# Substitutions in a helical minibinder against RsfS

This site on the ribosomal silencing factor RsfS from Alphaproteobacteria poses a problem of mixed chemistry. Aromatic and aliphatic side chains lie beside charged groups and exposed backbone, so a binder has to cover nonpolar surface without stranding polar atoms away from water. All structures and outcomes here are computed predictions, untested by experiment.

Target sequence: MKNQNKIRELGNKERAIDIKDLVLSCLDRDKAEDVTLIDLEGKADFAHFMVVASGRSTRHVNSLAEKILADIKNEGFGGVGVEGMKEGNWVLIDALDVVIHIFIPEVRENYNIEKMWNFTLPVERTEA

Starting binder, 64 residues in two helices: SEEEREEIIWREIKELMDEIEELRDRLEENGGELSEEEIKEIEAEINRMLEMLFELMVELIAIQ

A model of the two together, with the target as the first chain:
Amino acid sequence: MKNQNKIRELGNKERAIDIKDLVLSCLDRDKAEDVTLIDLEGKADFAHFMVVASGRSTRHVNSLAEKILADIKNEGFGGVGVEGMKEGNWVLIDALDVVIHIFIPEVRENYNIEKMWNFTLPVERTEA
Amino acid sequence: SEEEREEIIWREIKELMDEIEELRDRLEENGGELSEEEIKEIEAEINRMLEMLFELMVELIAIQ
């Protein structure tokens, strides 16, 4: 009875980078569009990275999601959540360290959710 | 109804987004006047709201 993991236990940043690179590579390989990477350090605690991408159709969105899920599983990362695959207009993959949103472009524009995390603080922290 | 639930969640999402933007505007407008401690407090509040927003989005997607 160990399926009640309500507490989000993130891996370290290095593990998150590995997952993020895997996801970005998968999206590039399968020609996802408008891929945006957001480093969540200092912005949120639910993940280390958020990736937002577009697919050209619901079929493409679902295909992208399935391949990401397969790659994550092959790397031994359990506990991955997924929502929205029945319709494929907006799929969310919750890989704990990395959260991935895959949209149809018009849905992405309509919700415009990524702006909430794609935020630059008054004193820039992008470089030393 | 299910449609009302979707509208309620989306309305909550929009209200939360408005609140986050208000806090960000405060950082932008008052950033030079705020102490490091005040900036950290506002950033922490935004972070908490972004976590709530994430949860609301999961809920919205799940019922669509």

Each design is made from, and compared with, the best one so far, called the parent.

## R24L and L53R

R24L with L53R is predicted to impair binding. In the parent, R24 hydrogen-bonds to the backbone of target M116, and L53 rests against target M116 and W117. The variant cannot be placed reliably. Losing the hydrogen bond or putting charge on a nonpolar patch could each be responsible.

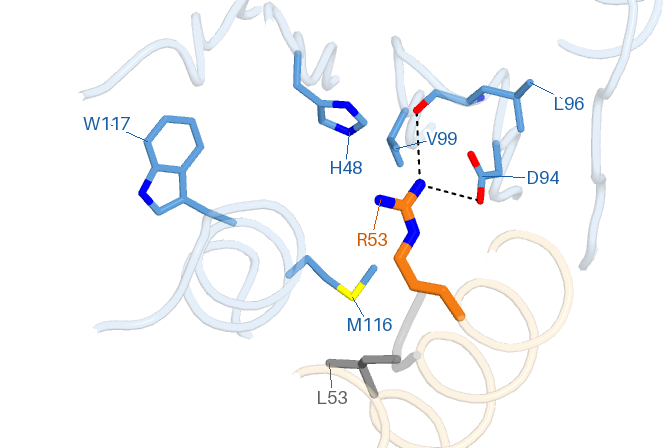
L53R near target M116 and W117, with the old side chain gray, the new one orange and target residues blue. These views use one predicted model apiece and draw its polar contacts as dashes; a bond that most other predictions lack is treated as absent in the text.

## E43N and V58G

The E43N, V58G design ranks level with the parent, which stays. Binder V58 covers target E83 and L92, whereas glycine only grazes L92. Position 43 goes from no stable contact to brushing target L121. The valine's packing appears dispensable in this combination.

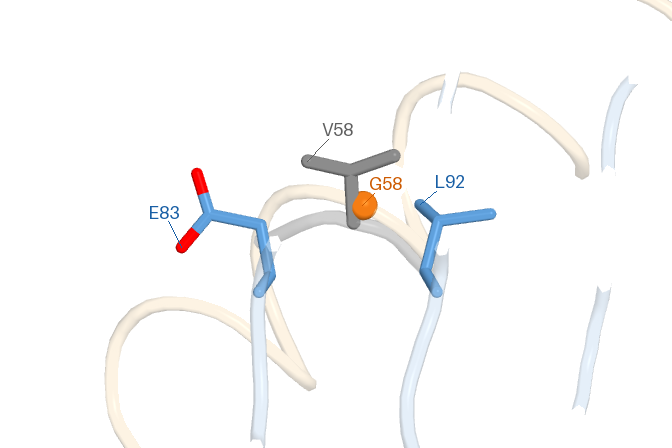
V58G beside target E83 and L92.

## E21R and E51K

With E21R and E51K, predicted affinity is lower. Binder E21 forms a salt bridge with target K115, while E51 just reaches target F46. Repulsion between the new arginine and that lysine is plausible, but two charges reverse together and there is no dependable complex to inspect.

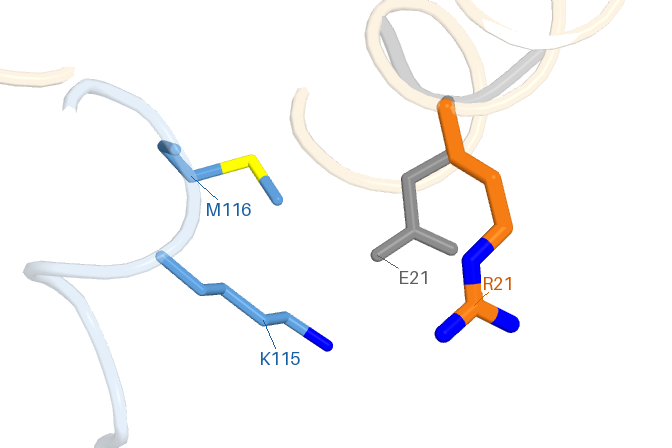
E21R overlaid on the parent's pose, near target K115 and M116.

## M57Y

M57Y leaves predicted affinity essentially unchanged and is not kept. Tyrosine meets the same target residues as methionine, W90, I113 and W117, while binder L60 loses contact with target Y111. This hydrophobic patch seems to accommodate a ring without net benefit.

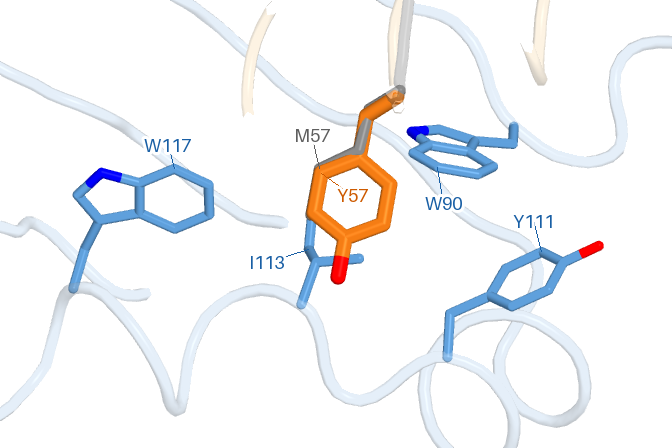
M57Y among target W90, Y111, I113 and W117.

## F54H and L60F

F54H with L60F ranks far higher and becomes the parent. Histidine retains the contacts of binder position 54 with target F46 and V99. Binder F60 spans target W90 and Y111, where leucine reaches only Y111. Broader aromatic packing may outweigh the lost hydrogen bond from binder Q64 to target Y111, although neither substitution can be credited alone.

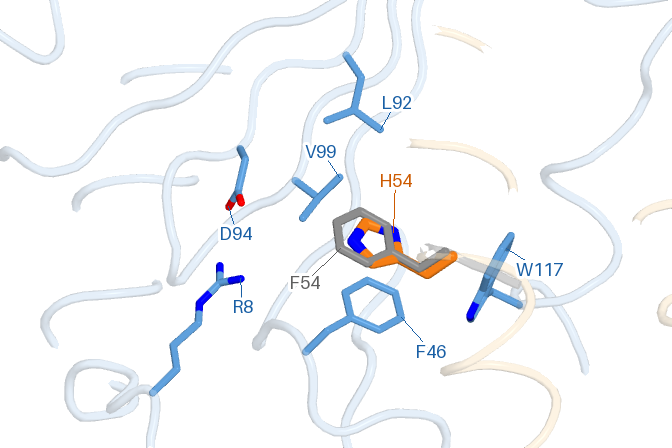
F54H with target F46, V99 and their neighbours.

## E21G and E43S

The E21G, E43S design is much less likely to bind, by the model. Both replaced glutamates form salt bridges in this parent, E21 with target K115 and E43 with target R125. The variant has no reliable placement. It removes both acidic partners, and glycine may also destabilize the first helix.

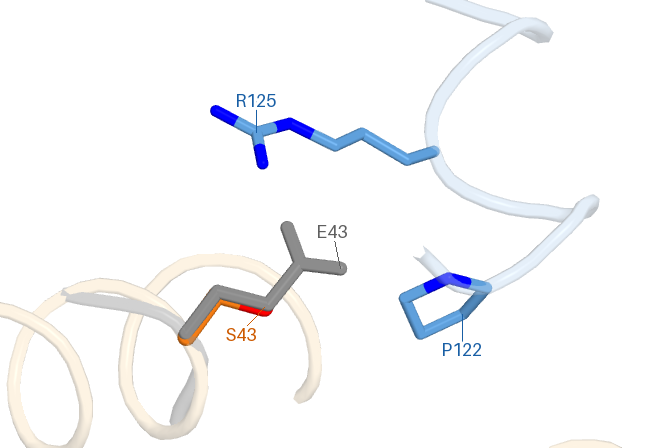
E43S overlaid on the parent's pose, near target P122 and R125.

## L53F and Q64H

L53F with Q64H is inferior by the score. Binder F53 adds target I113 to the leucine's contacts with M116 and W117, and binder H64 only skims target E87 and Y111. Elsewhere, binder H54 gains target W117 and E51 loses target F46. The added contacts bring no net gain, and the cause of the decline is unclear.

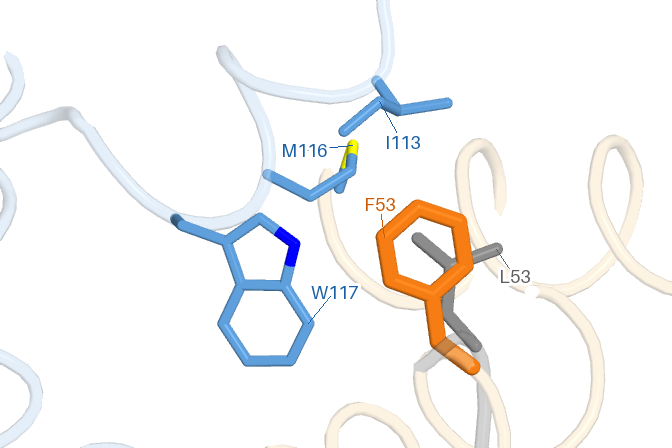
L53F against target I113, M116 and W117.

## M17I and E21Q

M17I with E21Q is predicted to impair binding severely. Binder position 17 still meets target M116, but Q21 lies against that methionine instead of pairing with target K115. Binder E51 also loses target F46. The missing charge may matter, as may the poorer helix propensity of a β-branched residue at 17.

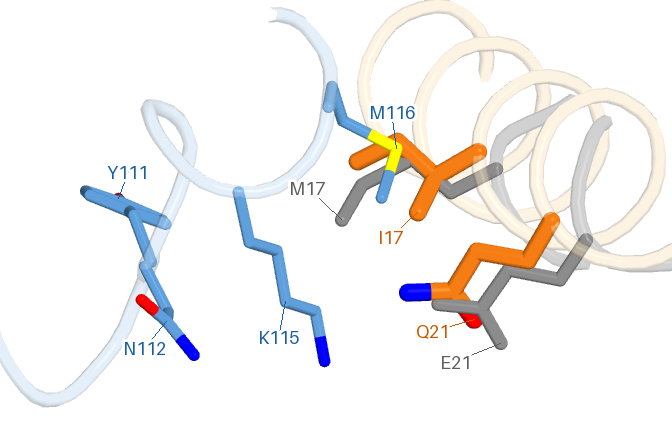
M17I and E21Q near target Y111, N112, K115 and M116.

## M57I

M57I is predicted to improve binding and is carried forward with H54 and F60. Isoleucine keeps the contacts with target W90, I113 and W117, and binder M17 now also reaches I113. Methionine, tyrosine and isoleucine all share these partners, so the advantage probably lies in the fit of a compact, less flexible side chain.

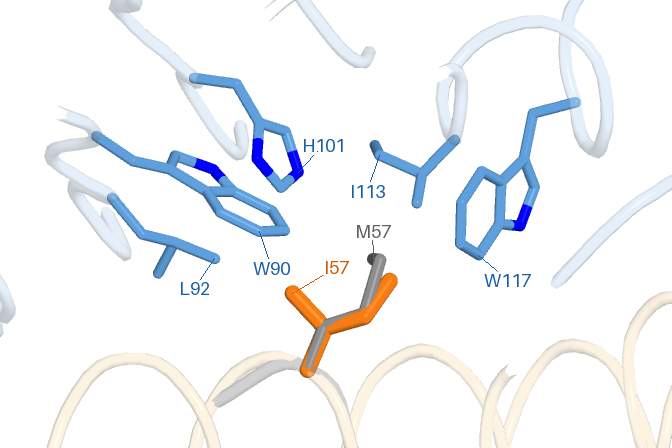
M57I among target W90, L92, H101, I113 and W117.

## N47A

N47A ranks far lower. Binder N47 lies against K43 in a target loop, and with alanine the model finds no trustworthy pose. Alanine generally suits helices, which points to a loss of reach or polarity at the interface, though one contact hardly explains so large a drop.

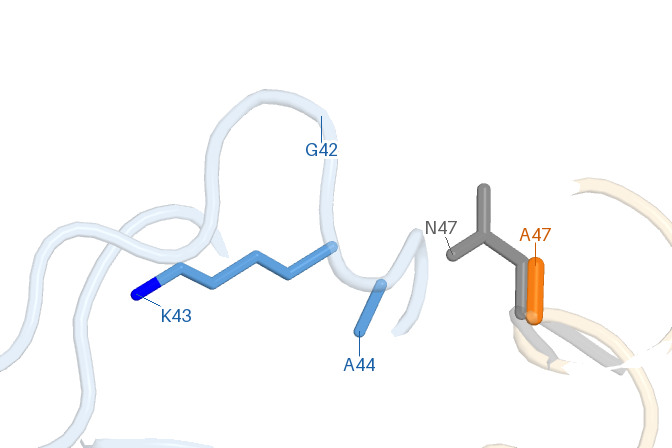
N47A overlaid on the parent's pose, beside target G42, K43 and A44.

## M17V and Q64Y

With M17V and Q64Y, predicted affinity is lower. Valine keeps target M116 but loses I113, while tyrosine trades a faint contact with target E87 for packing against Y111. Binder E21 and A62 lose target M116 and E83, respectively. Methionine's length may be worth more than the new terminal contact, but the effects are not separated.

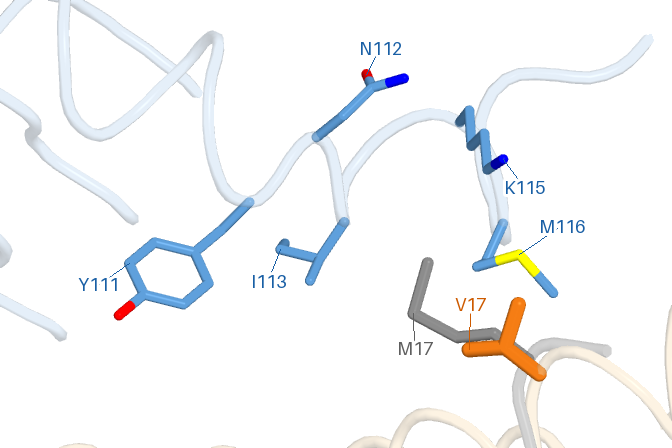
M17V near target I113, M116 and neighbouring residues.

## E43I

E43I ranks about the same, so the parent stands. Binder E43 has no persistent partner in this parent, and isoleucine merely brushes target G42. Binder R24 gains a hydrogen bond to the backbone of target K115 without evident benefit. Position 43 looks peripheral here.

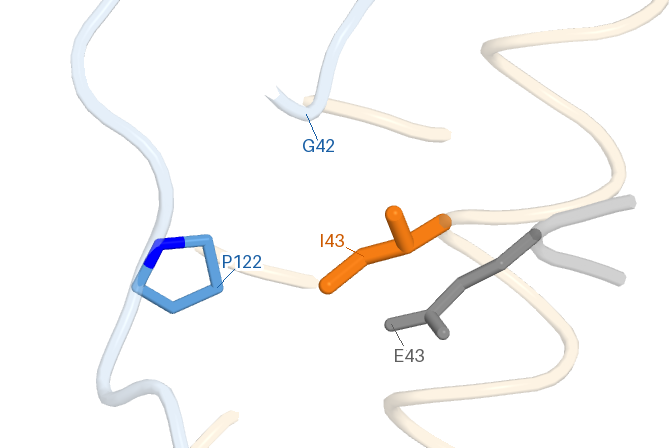
E43I near target G42 and P122.

## R24Y and L50Y

R24Y with L50Y is about as likely to bind as the parent, by the model, and is not kept. Binder Y24 lies on target F119 and T120, giving up arginine's hydrogen bond to the M116 backbone. Binder Y50 now bonds to that backbone, keeps target W117 and adds K43. The pose shifts, with binder I20 and E21 moving from target M116 to F119, so gains and losses may cancel.

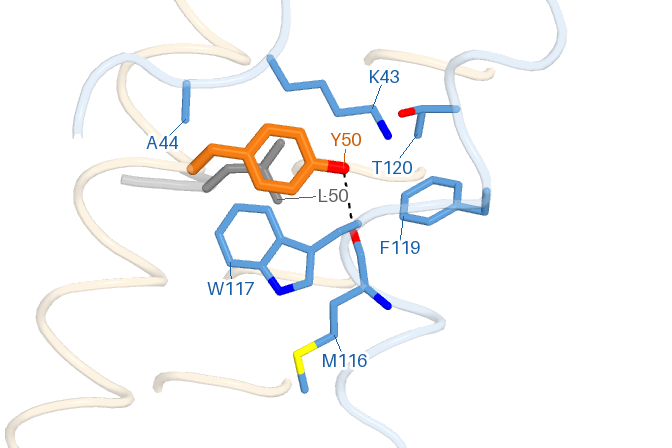
L50Y with target K43, M116, W117 and nearby residues.

## L50M

L50M makes no clear difference to predicted affinity, and leucine stays. Both side chains cover target M116 and W117. Binder E21 regains its salt bridge with target K115, while E51 loses target F46. Either aliphatic side chain seems adequate.

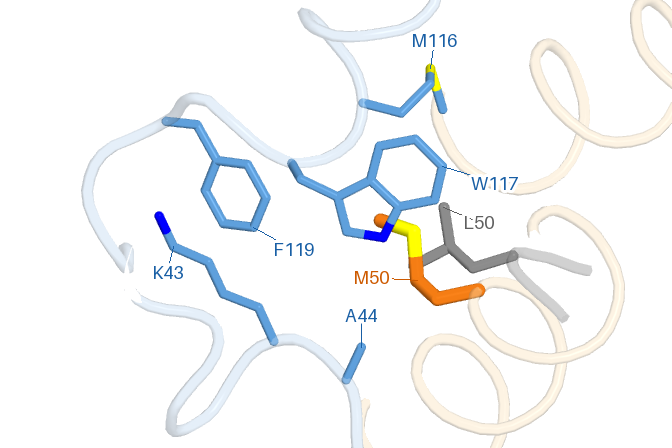
L50M near target K43, A44, M116, W117 and F119.

## Q64L

Q64L is equivalent by the score and is not adopted. Glutamine grazes target E87, and leucine adds only glancing contacts with target W90 and Y111. The binder's last residue is probably too loosely held for added hydrophobicity to count.

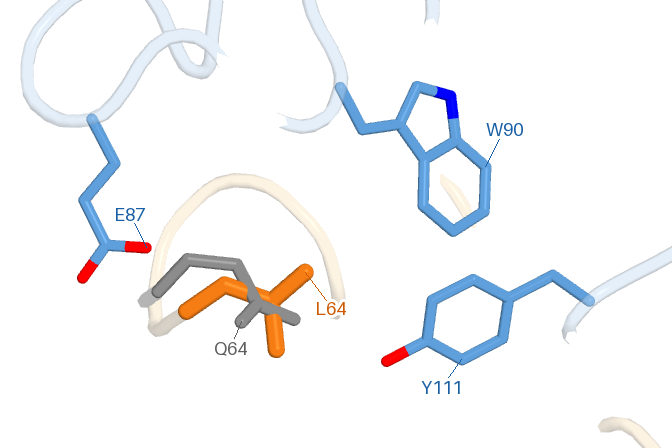
Q64L near target E87, W90 and Y111.

## E51D and L53M

E51D with L53M ranks alongside the parent, which is retained. Binder M53 preserves the packing against target M116 and W117. The shorter D51 loses glutamate's packing and backbone hydrogen bond with target F46, but still bonds to the backbone of target D45, close to that residue's like charge. The F46 contacts from this position appear expendable.

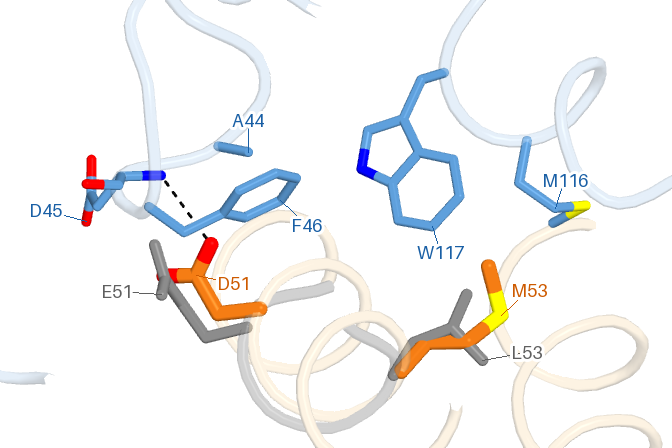
E51D and L53M with target A44, D45, F46, M116 and W117.

## H54L

H54L is predicted to impair binding. Leucine keeps target F46 but loses V99. Nearby, binder N47 gains a hydrogen bond to target D45 as E51 loses its bond to that residue's backbone, and binder M17 loses target I113. Both histidine and phenylalanine reach V99, suggesting that a flat ring spans this patch better.

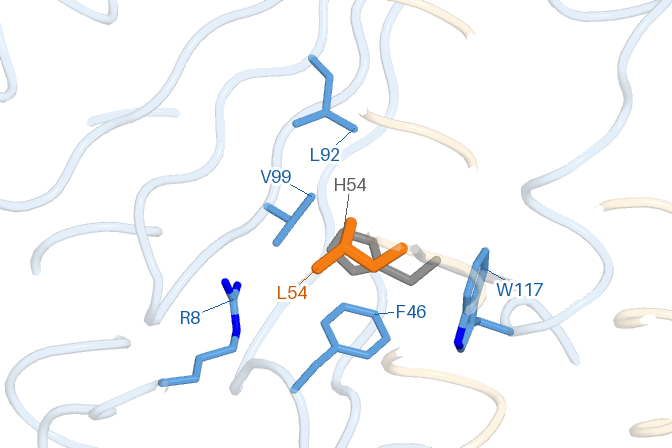
H54L among target R8, F46, L92, V99 and W117.

## E21W

With E21W, predicted affinity is far lower. In this parent, binder E21 rests on target M116, and the tryptophan variant yields no credible complex. Bulk, or loss of negative charge near target K115, may be the cause. The salt bridge appears in only some models, so it is an incomplete explanation.

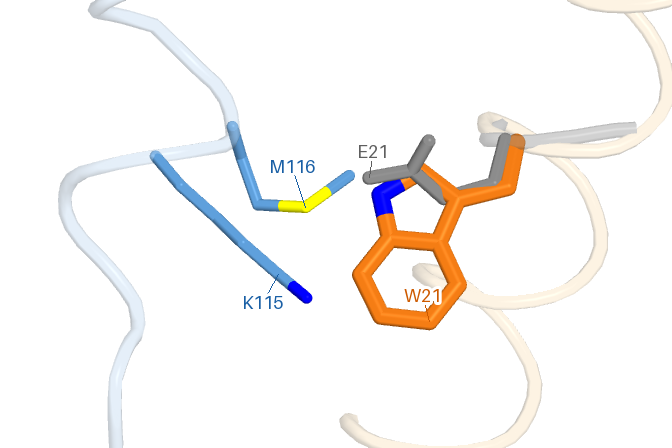
E21W overlaid on the parent's pose, beside target K115 and M116.

## R24K and N47K

R24K with N47K ranks higher, and both are kept. Binder K24 retains target F119 and the M116 backbone hydrogen bond, adding another to the K115 backbone. Binder K47 keeps target K43, adds A44 and forms a salt bridge with D45. Binder L27 and L50 gain target P122 and K43, respectively, while E51 loses F46. Better polar pairing is a likely reason, though the share of each lysine is unknown.

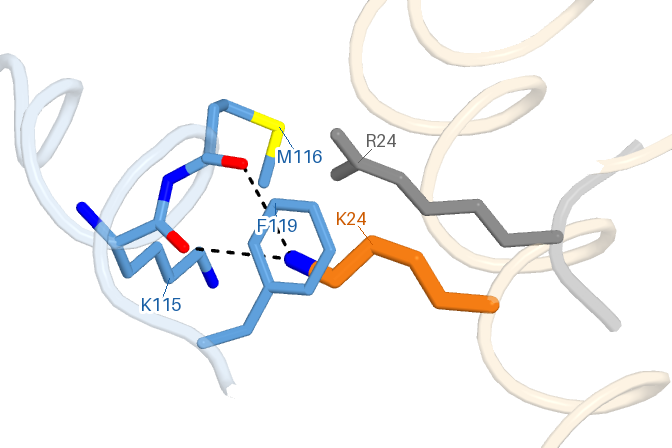
R24K beside target K115, M116 and F119.

## The resulting binder

The best design carries R24K, N47K, F54H, M57I and L60F. It ranks far higher than the start and has a confidently predicted interface.

Final sequence: SEEEREEIIWREIKELMDEIEELKDRLEENGGELSEEEIKEIEAEIKRMLEMLHELIVEFIAIQ

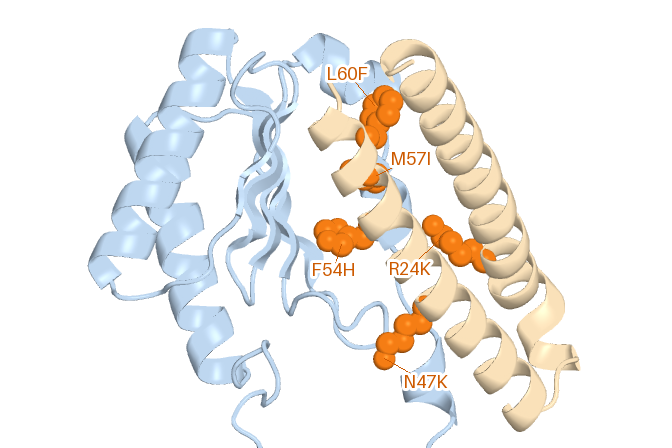
The final complex, with the target pale blue, the binder pale orange and side chains that differ from the start as orange spheres.

## What RsfS wants from a binder

The predictions favor a nonpolar core, with binder M17, I20, L50 and L53 around target M116, a compact I57 against target W90, I113 and W117, and I61 on target W90 and L92. They also favor rings, with binder H54 across target F46 and V99, and F60 and W10 at target Y111, although F60 is tested only together with H54.

Around that core, the preferred binder residues are polar: glutamate at 21, and the jointly introduced lysines at 24, for the target backbone, and 47, for target D45. Binder positions 43 and 64 tolerate some change without predicted gain.

The predictions argue against replacing binder E21, since every design that does so ranks lower, and against alanine at 47 or leucine at 54. Arginine or phenylalanine at 53 and β-branched residues at 17 also look unfavorable, though that evidence comes only from paired substitutions.